# A nanobody against tellurite resistance protein TerB

The target was tellurite resistance protein TerB from Pleomorphomonadaceae: MKTPLTVHEALIYAMVTTSAADHRMKPAEFAKLRALVDLLPVFSGFAGDTMTVANACIETLDRDHGLDTILEAIDLSLPAALKETAYALAVDIAAADVEVPQEELVFLQMMEDRFLIDKLVVAAIERSARIRFRRRPA

The starting nanobody, numbered sequentially along its chain like the target: QVQLQESGGGLVQPGGSLRLSCIASGRRSGIVLMGWFRQVPGKERTFVSGITSSRDSTYYVNSVKGRFTISRDRAKNTVYLQMNSLKPEDTAVYYCAAINRREGKTYWGQGTQVTVSS

The predicted pose of the binder on its target:
Amino acid sequence: MKTPLTVHEALIYAMVTTSAADHRMKPAEFAKLRALVDLLPVFSGFAGDTMTVANACIETLDRDHGLDTILEAIDLSLPAALKETAYALAVDIAAADVEVPQEELVFLQMMEDRFLIDKLVVAAIERSARIRFRRRPA
Amino acid sequence: QVQLQESGGGLVQPGGSLRLSCIASGRRSGIVLMGWFRQVPGKERTFVSGITSSRDSTYYVNSVKGRFTISRDRAKNTVYLQMNSLKPEDTAVYYCAAINRREGKTYWGQGTQVTVSS
Repeated sequence: MKTPLTVHEALIYAMVTTSAADHRMKPAEFAKLRALVDLLPVFSGFAGDTMTVANACIETLDRDHGLDTILEAIDLSLPAALKETAYALAVDIAAADVEVPQEELVFLQMMEDRFLIDKLVVAAIERSARIRFRRRPA
Repeated sequence: QVQLQESGGGLVQPGGSLRLSCIASGRRSGIVLMGWFRQVPGKERTFVSGITSSRDSTYYVNSVKGRFTISRDRAKNTVYLQMNSLKPEDTAVYYCAAINRREGKTYWGQGTQVTVSS
């Protein structure tokens, strides 16, 4: 199946795929995904149901070849500038946890590599997330 | 419950080569990616390279692209990391990893030391 994702669906897929889950996103991660979809201008005009899109992503991930299929679909569906956006959103989802699981870090690296994101852009996105999600000092 | 056994580490001069092997045994269902991480004392374990279970798509951190090659022999349940043009900065303990997305868990080998020194 190579039905192209919409831009909105591809961005949601990037966020869903980043999360670690027993076939589901954790409630906090989904809440953050919903908040980003509701807030960010890139999602303006999105009329679909975020949960339905997230569930479609999870179902695809559960199939044989699922991870390869999802990464290919996102790569084919986004223009270059929005691949950086997808990475930034994935980083924000990963930062929702106190400790980021290793599988989430691997997925972020796979996105960087496959999407050919400039390493300075990656560093900037990661630094910004570290600054914005900093907890108050003790 | 996959079990991972690394081999192939050692001491090598700058510019040299090593080939790491990781044999997977036990239950392998749900593994979507196998690969390698490395850890320098006092630092976090970091991703080096991975190969997907389904299409053998390969991924590398930028610092090793063009020098390291990951590959798989499915008949032997073995993943290889060919490391060429080694630099002192590559010195680390290298861990084989298998990521199971269904379980949300990463399985680790015992690690093998790679030392690049004059």

All structures and binding outcomes described here were predicted by computer, and none was measured.

## CDR3 and the target around H23

The first step was R101S, in the binder's CDR3, where the arginine hydrogen-bonded to the backbone of target T17 and S19. The mutation appeared in the model to impair binding, and the starting design remained the running best. The serine made a backbone hydrogen bond to target H23 instead. It was probably too short to occupy the space that arginine had reached into.

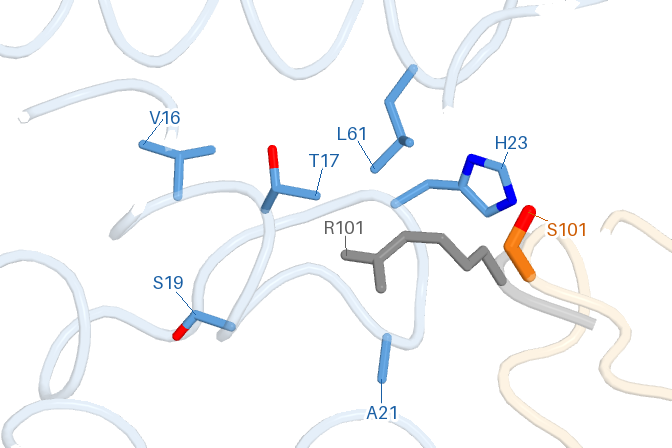
R101S near target T17, S19 and H23, with the old side chain in gray, the new one in orange and target residues in blue. Each close-up shows one of several predicted models, with close polar atoms joined by dashes; some don't hold up in repeat predictions, and the text doesn't count them.

R102S changed the neighboring arginine, which only grazed target A21, D22, H23 and D62. The substitution sharply reduced predicted affinity and was dropped. The variant could not be placed on the target with confidence. Sparse contacts may have understated the value of a positive charge near two aspartates.

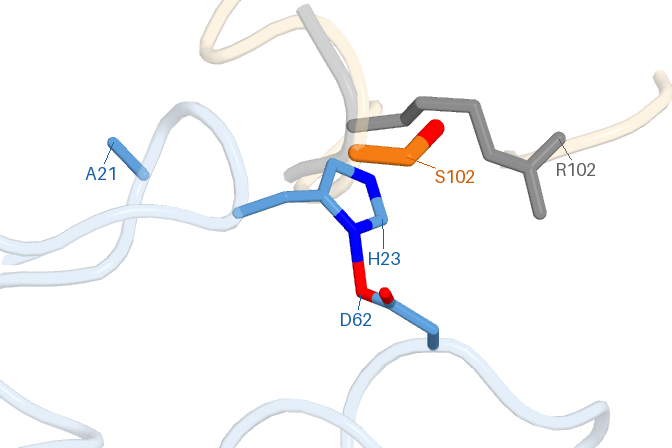
R102S beside target A21, H23 and D62.

## CDR2 and the target helices

R55H replaced a CDR2 arginine that lay against target D68, bonded to it through the backbone, hydrogen-bonded to T69 and formed a salt bridge with E72. The variant was expected to fall short of the running best in binding and was set aside. Histidine merely brushed D68. Being shorter and mostly uncharged, it was presumably a poor partner for this acidic patch.

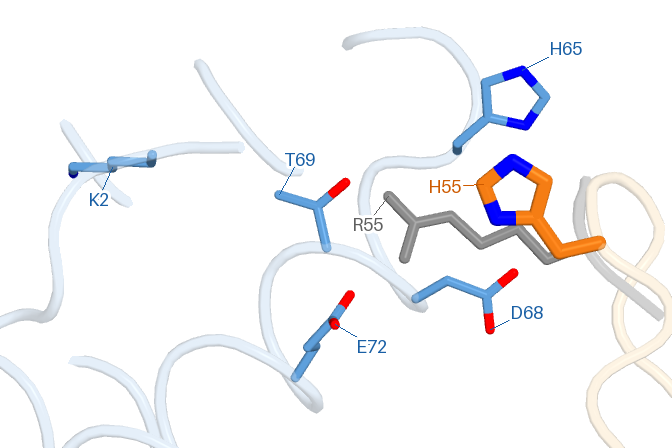
R55H with target D68, T69 and E72.

Y59T removed a CDR2 tyrosine that rested on target M110, D113 and R114 and hydrogen-bonded to R114. It weakened predicted binding and was not kept. Threonine touched Q109 and M110 and hydrogen-bonded to D113 and the Q109 backbone, while binder V61 lost contact with Q109. The new bonds apparently could not replace a broad ring that reached R114.

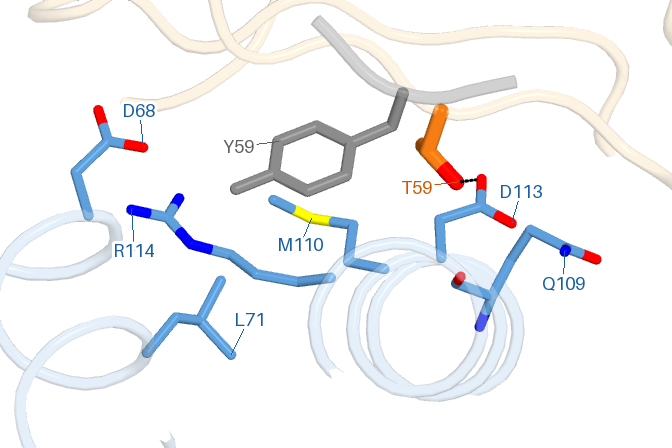
Y59T with target Q109, M110, D113 and R114.

Y59R put arginine in place of the same tyrosine, the partner of target M110, D113 and R114. The binder's predicted hold was much weaker, and tyrosine stayed. No reliable binding arrangement emerged. Arginine might have paired with D113, but it lacked the ring and would have brought a positive charge close to R114.

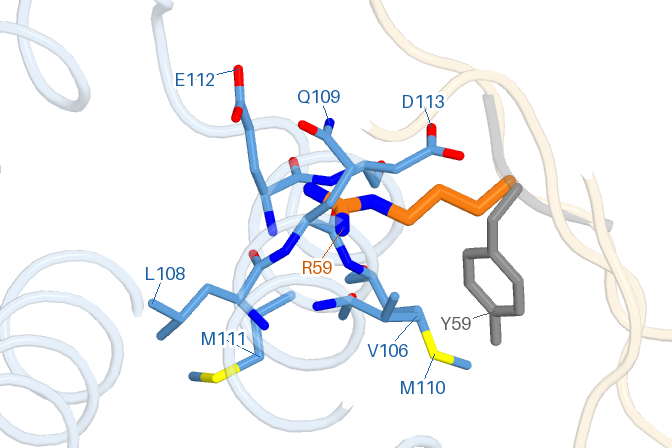
Y59R laid onto the earlier design's pose, with target Q109, M110, E112 and D113.

## CDR3 near E103 and CDR2 near D68

G104S added a side chain to a CDR3 glycine that had only glancing contact with target A21 and E103. With it, the modeled binder held the target more firmly, and this variant became the running best. Serine settled against A21. It probably filled a small gap, and may also have steadied the loop, since serine allows fewer backbone conformations than glycine.

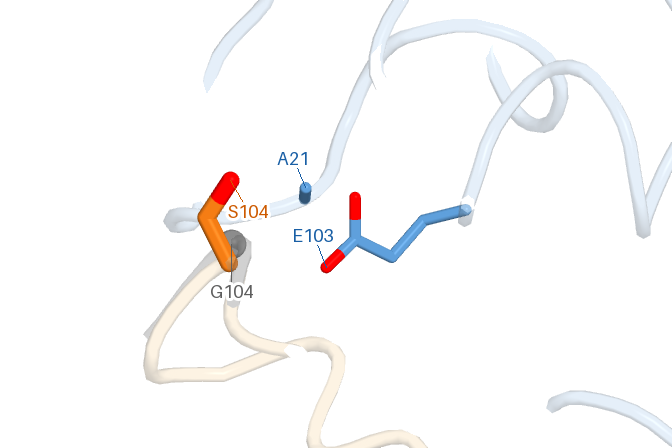
G104S with target A21 and E103.

The next step, T52N, altered a CDR2 threonine that both pressed against target D68 and hydrogen-bonded to it. The mutation appeared to impair modeled binding severely and was discarded. The complex had no dependable predicted structure. Asparagine can also donate hydrogen bonds, so the result suggested that threonine's compact shape and the placement of its hydroxyl mattered.

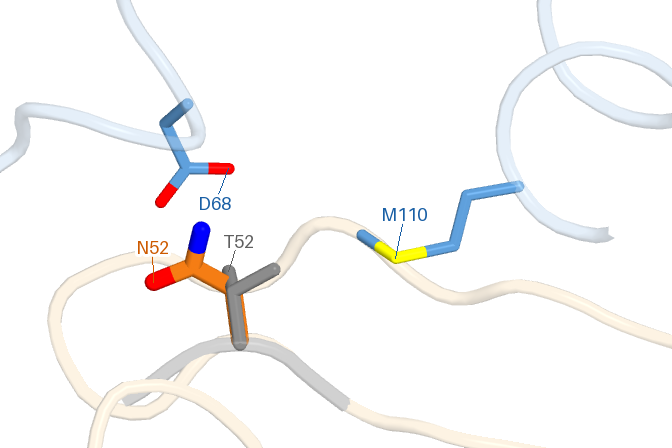
T52N laid onto the earlier design's pose, with target D68 and M110.

T58N changed a CDR2 residue that scarcely met target D113. The substitution greatly reduced predicted affinity and was rejected. Asparagine was just as remote from D113, but other contacts disappeared: binder R55 lost its backbone bond to D68, R101 its bond to the T17 backbone, and W108 its contact with Q102. Local contacts did not explain this, and the effect may have passed through the loop's shape.

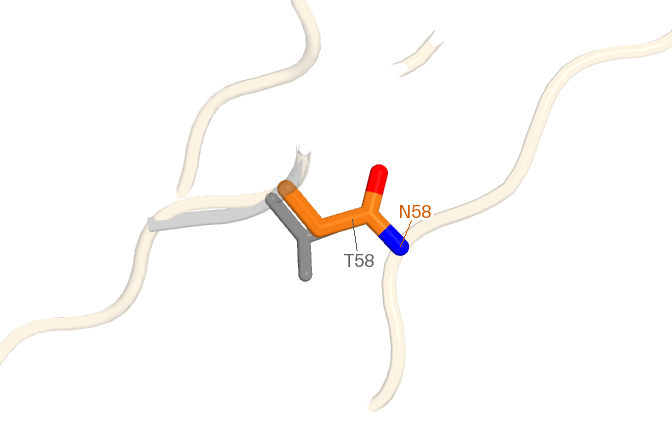
T58N, with no target residue close enough to be drawn.

K105L replaced a CDR3 lysine whose backbone hydrogen-bonded to target E103. The variant was expected to bind far less well than the running best, so lysine remained. Leucine made no lasting contact. Binder Y60 switched its backbone bond from D113 to Q109 and R101 leaned on T17, while V32 lost L67 and S57 lost its bond to D68. Removing a positive charge near E103 may have unsettled the loop and shifted the binder.

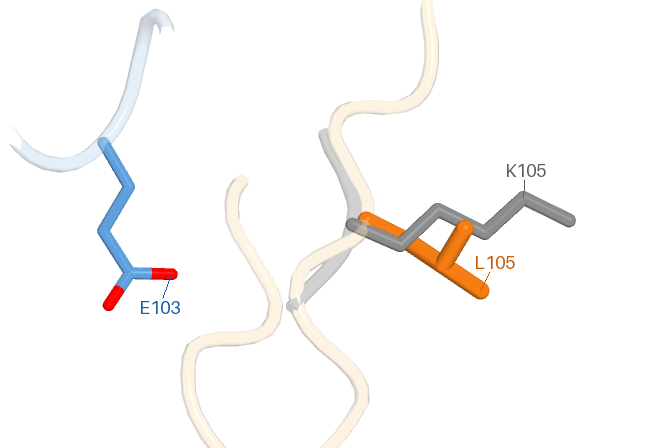
K105L beside target E103.

S54L enlarged a CDR2 serine that sat against target H65 and hydrogen-bonded to H65 and D68. It weakened computed binding and was not carried forward. Leucine still touched H65 but made neither bond. Its bulky, nonpolar side chain may have fitted poorly in this polar turn.

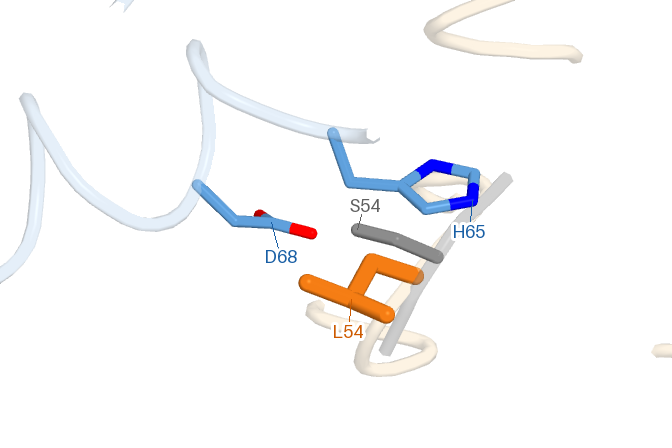
S54L with target H65 and D68.

R55H was then tried on the design carrying G104S, where the arginine retained its contact and backbone bond with target D68 and its salt bridge with E72. This time the predicted hold was much weaker, and arginine again stayed. Histidine lay against H65 and D68 and hydrogen-bonded to D68, but the salt bridge was gone. Binder Y59 also lost its bond to R114, and K105 and T106 their backbone bonds to E103. Both attempts pointed to the value of reaching E72.

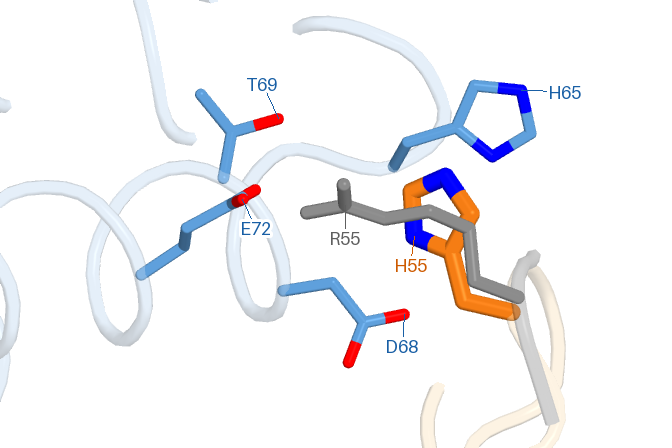
R55H with target H65, D68, T69 and E72.

## The nonpolar patch near L67 and the acidic surface around it

R101F exchanged the CDR3 arginine, then hydrogen-bonded to the backbone of target T17 and A20, for an aromatic residue. The binder was predicted to hold the target more firmly, making G104S+R101F the running best. Phenylalanine nestled against A21 and L67. Binder R102 gained a salt bridge with D62 and S104 a hydrogen bond to E103, although V32 lost contact with L67. Together with R101S, this suggested that the site rewarded bulk and nonpolar contact and did not require a charge.

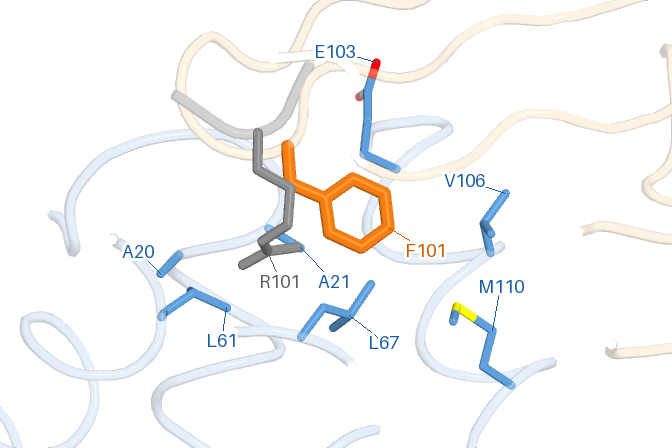
R101F among target A20, A21, L61 and L67.

Y59E placed an acid where the tyrosine covered target L71, M110, D113 and R114 and hydrogen-bonded to R114. In the model it appeared to impair binding drastically, and it was abandoned. The variant's position on the target was uncertain. Glutamate could have faced repulsion from D113, but the losses with threonine and arginine suggested that the missing ring was the common problem.

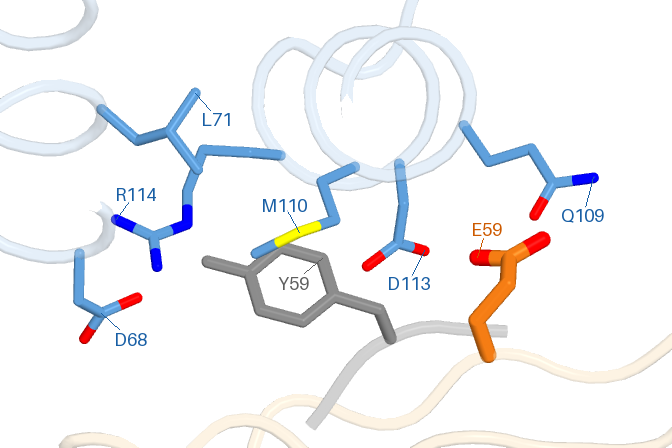
Y59E with target L71, M110, D113 and R114.

S57L replaced a CDR2 serine that hydrogen-bonded to target D68. The substitution lowered predicted affinity steeply, and serine was retained. Leucine touched D68 without bonding to it, while binder F37 lost contact with Q102 and K65 no longer rested on D113. Covering a carboxylate with hydrocarbon while removing one of its hydrogen-bond partners was probably costly.

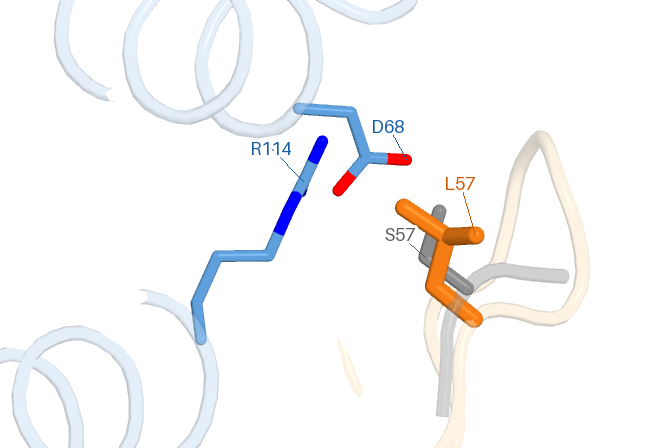
S57L with target D68 and R114.

K105R offered another basic residue in place of the lysine whose backbone bonded to target E103. The variant was expected to roughly equal the running best in binding, and was not adopted. Arginine preserved the backbone bond. The contrast with leucine suggested that a long, positive side chain suited this position, even though the direct contact came from the main chain.

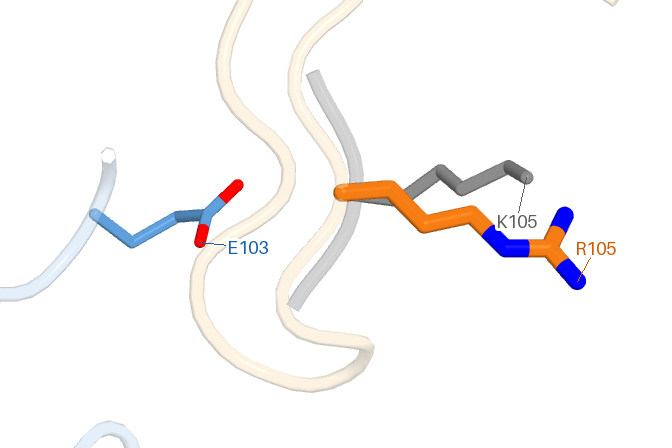
K105R beside target E103.

S54G removed the serine side chain that touched target H65 and hydrogen-bonded to H65 and D68. It strengthened predicted binding and joined G104S+R101F in the running best. Glycine had little contact with either residue. Elsewhere, binder S104 gained a backbone-to-backbone hydrogen bond with A21, and F101 moved off L67. Serine's bonds were apparently dispensable. Since leucine had fared worse, a small size or a flexible backbone may have helped the binder seat itself.

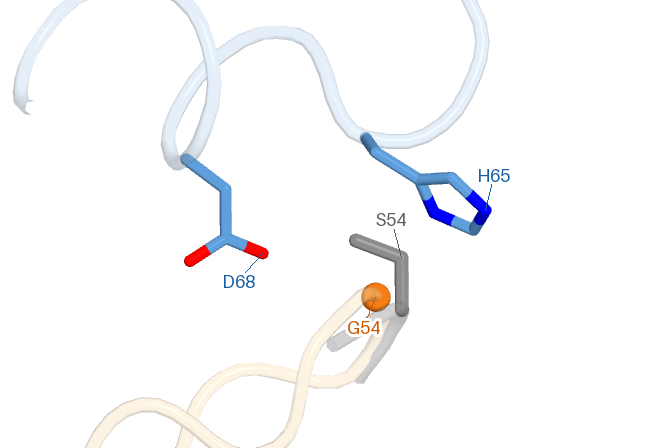
S54G with target H65 and D68.

T58A trimmed the CDR2 threonine at the fringe of target D113. The binder's predicted hold was essentially unchanged, and threonine was left in place. Alanine likewise made almost no contact. Threonine's hydroxyl therefore seemed unnecessary, and the earlier loss probably reflected something particular to asparagine.

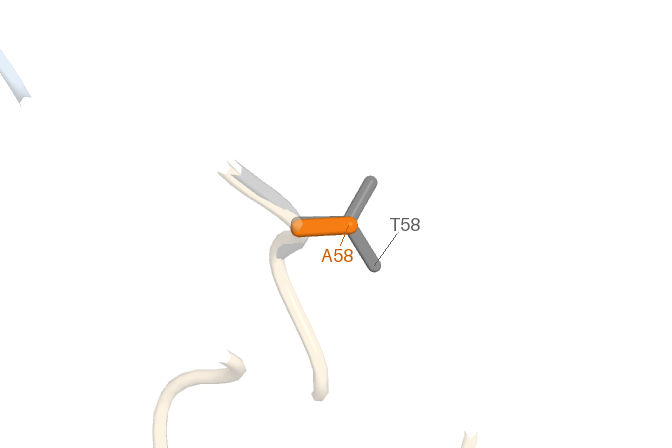
T58A, with no target residue near enough to be drawn.

T52E introduced a negative charge where threonine touched and hydrogen-bonded to target D68. The modeled binder held the target far less firmly, and the mutation was dropped. Glutamate reached M110 and formed a salt bridge with R114, but sat close to the like-charged D68. Binder R55 gained a salt bridge with D68 while losing its backbone bond there and its bond to T69, and S57 lost its bond to D68. New backbone bonds from binder R45 to Q102 and Y60 to Q109 did not compensate. As with asparagine, a longer side chain probably disrupted the fit around D68, here with repulsion added.

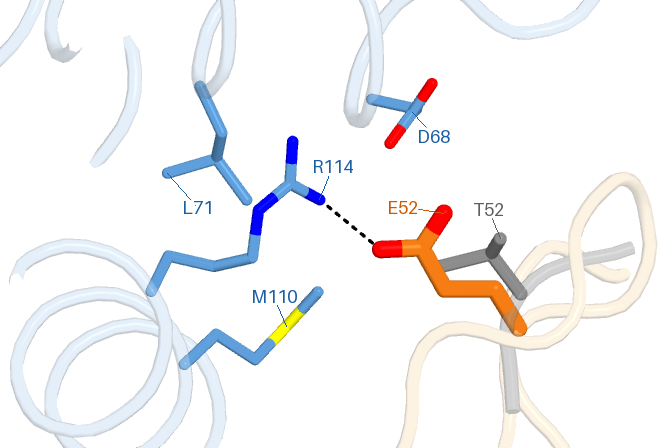
T52E with target D68, M110 and R114.

## The whole interface

The best design overall carried S54G+R101F+G104S. It had a confidently modeled interface and was predicted to bind far better than the starting nanobody.

Its sequence was: QVQLQESGGGLVQPGGSLRLSCIASGRRSGIVLMGWFRQVPGKERTFVSGITSGRDSTYYVNSVKGRFTISRDRAKNTVYLQMNSLKPEDTAVYYCAAINFRESKTYWGQGTQVTVSS

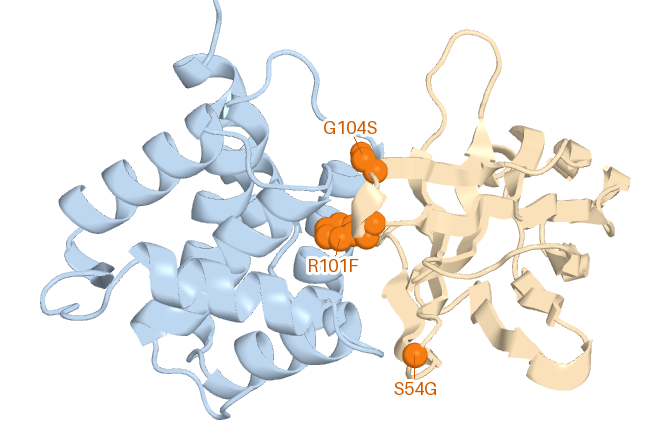
The whole final complex, with the target in pale blue, the binder in pale orange and the side chains that differ from the start as orange spheres.

## What the target wants from a binder

Around target D68, the predictions favored small hydroxyl-bearing residues, binder T52 and S57, with R55 extending to T69 and E72. Glycine was preferred at binder position 54. On the neighboring surface they favored the aromatic Y59, spanning target L71, M110, D113 and R114.

In CDR3 they favored a large nonpolar ring at 101, which in the final model lay against target T17, L61, E103 and F107. They also favored R102, which paired with D62 and bonded to the backbone of A20 and H23, serine at 104 against A21 and E103, and either lysine or arginine at 105.

Other binder residues supported the modeled interface but were never varied. L33, F37, F47 and I99 covered the target helix from Q102 to M110, T106 bonded to E103, and Y60, N62 and K65 engaged E112 and D113.

The predictions argued against longer or acidic side chains at 52, leucine at 54, 57 or 105, histidine at 55, serine at 101 or 102, and giving up the ring at 59. Position 58 tolerated alanine but not asparagine, so even a residue with almost no target contact could not be changed freely.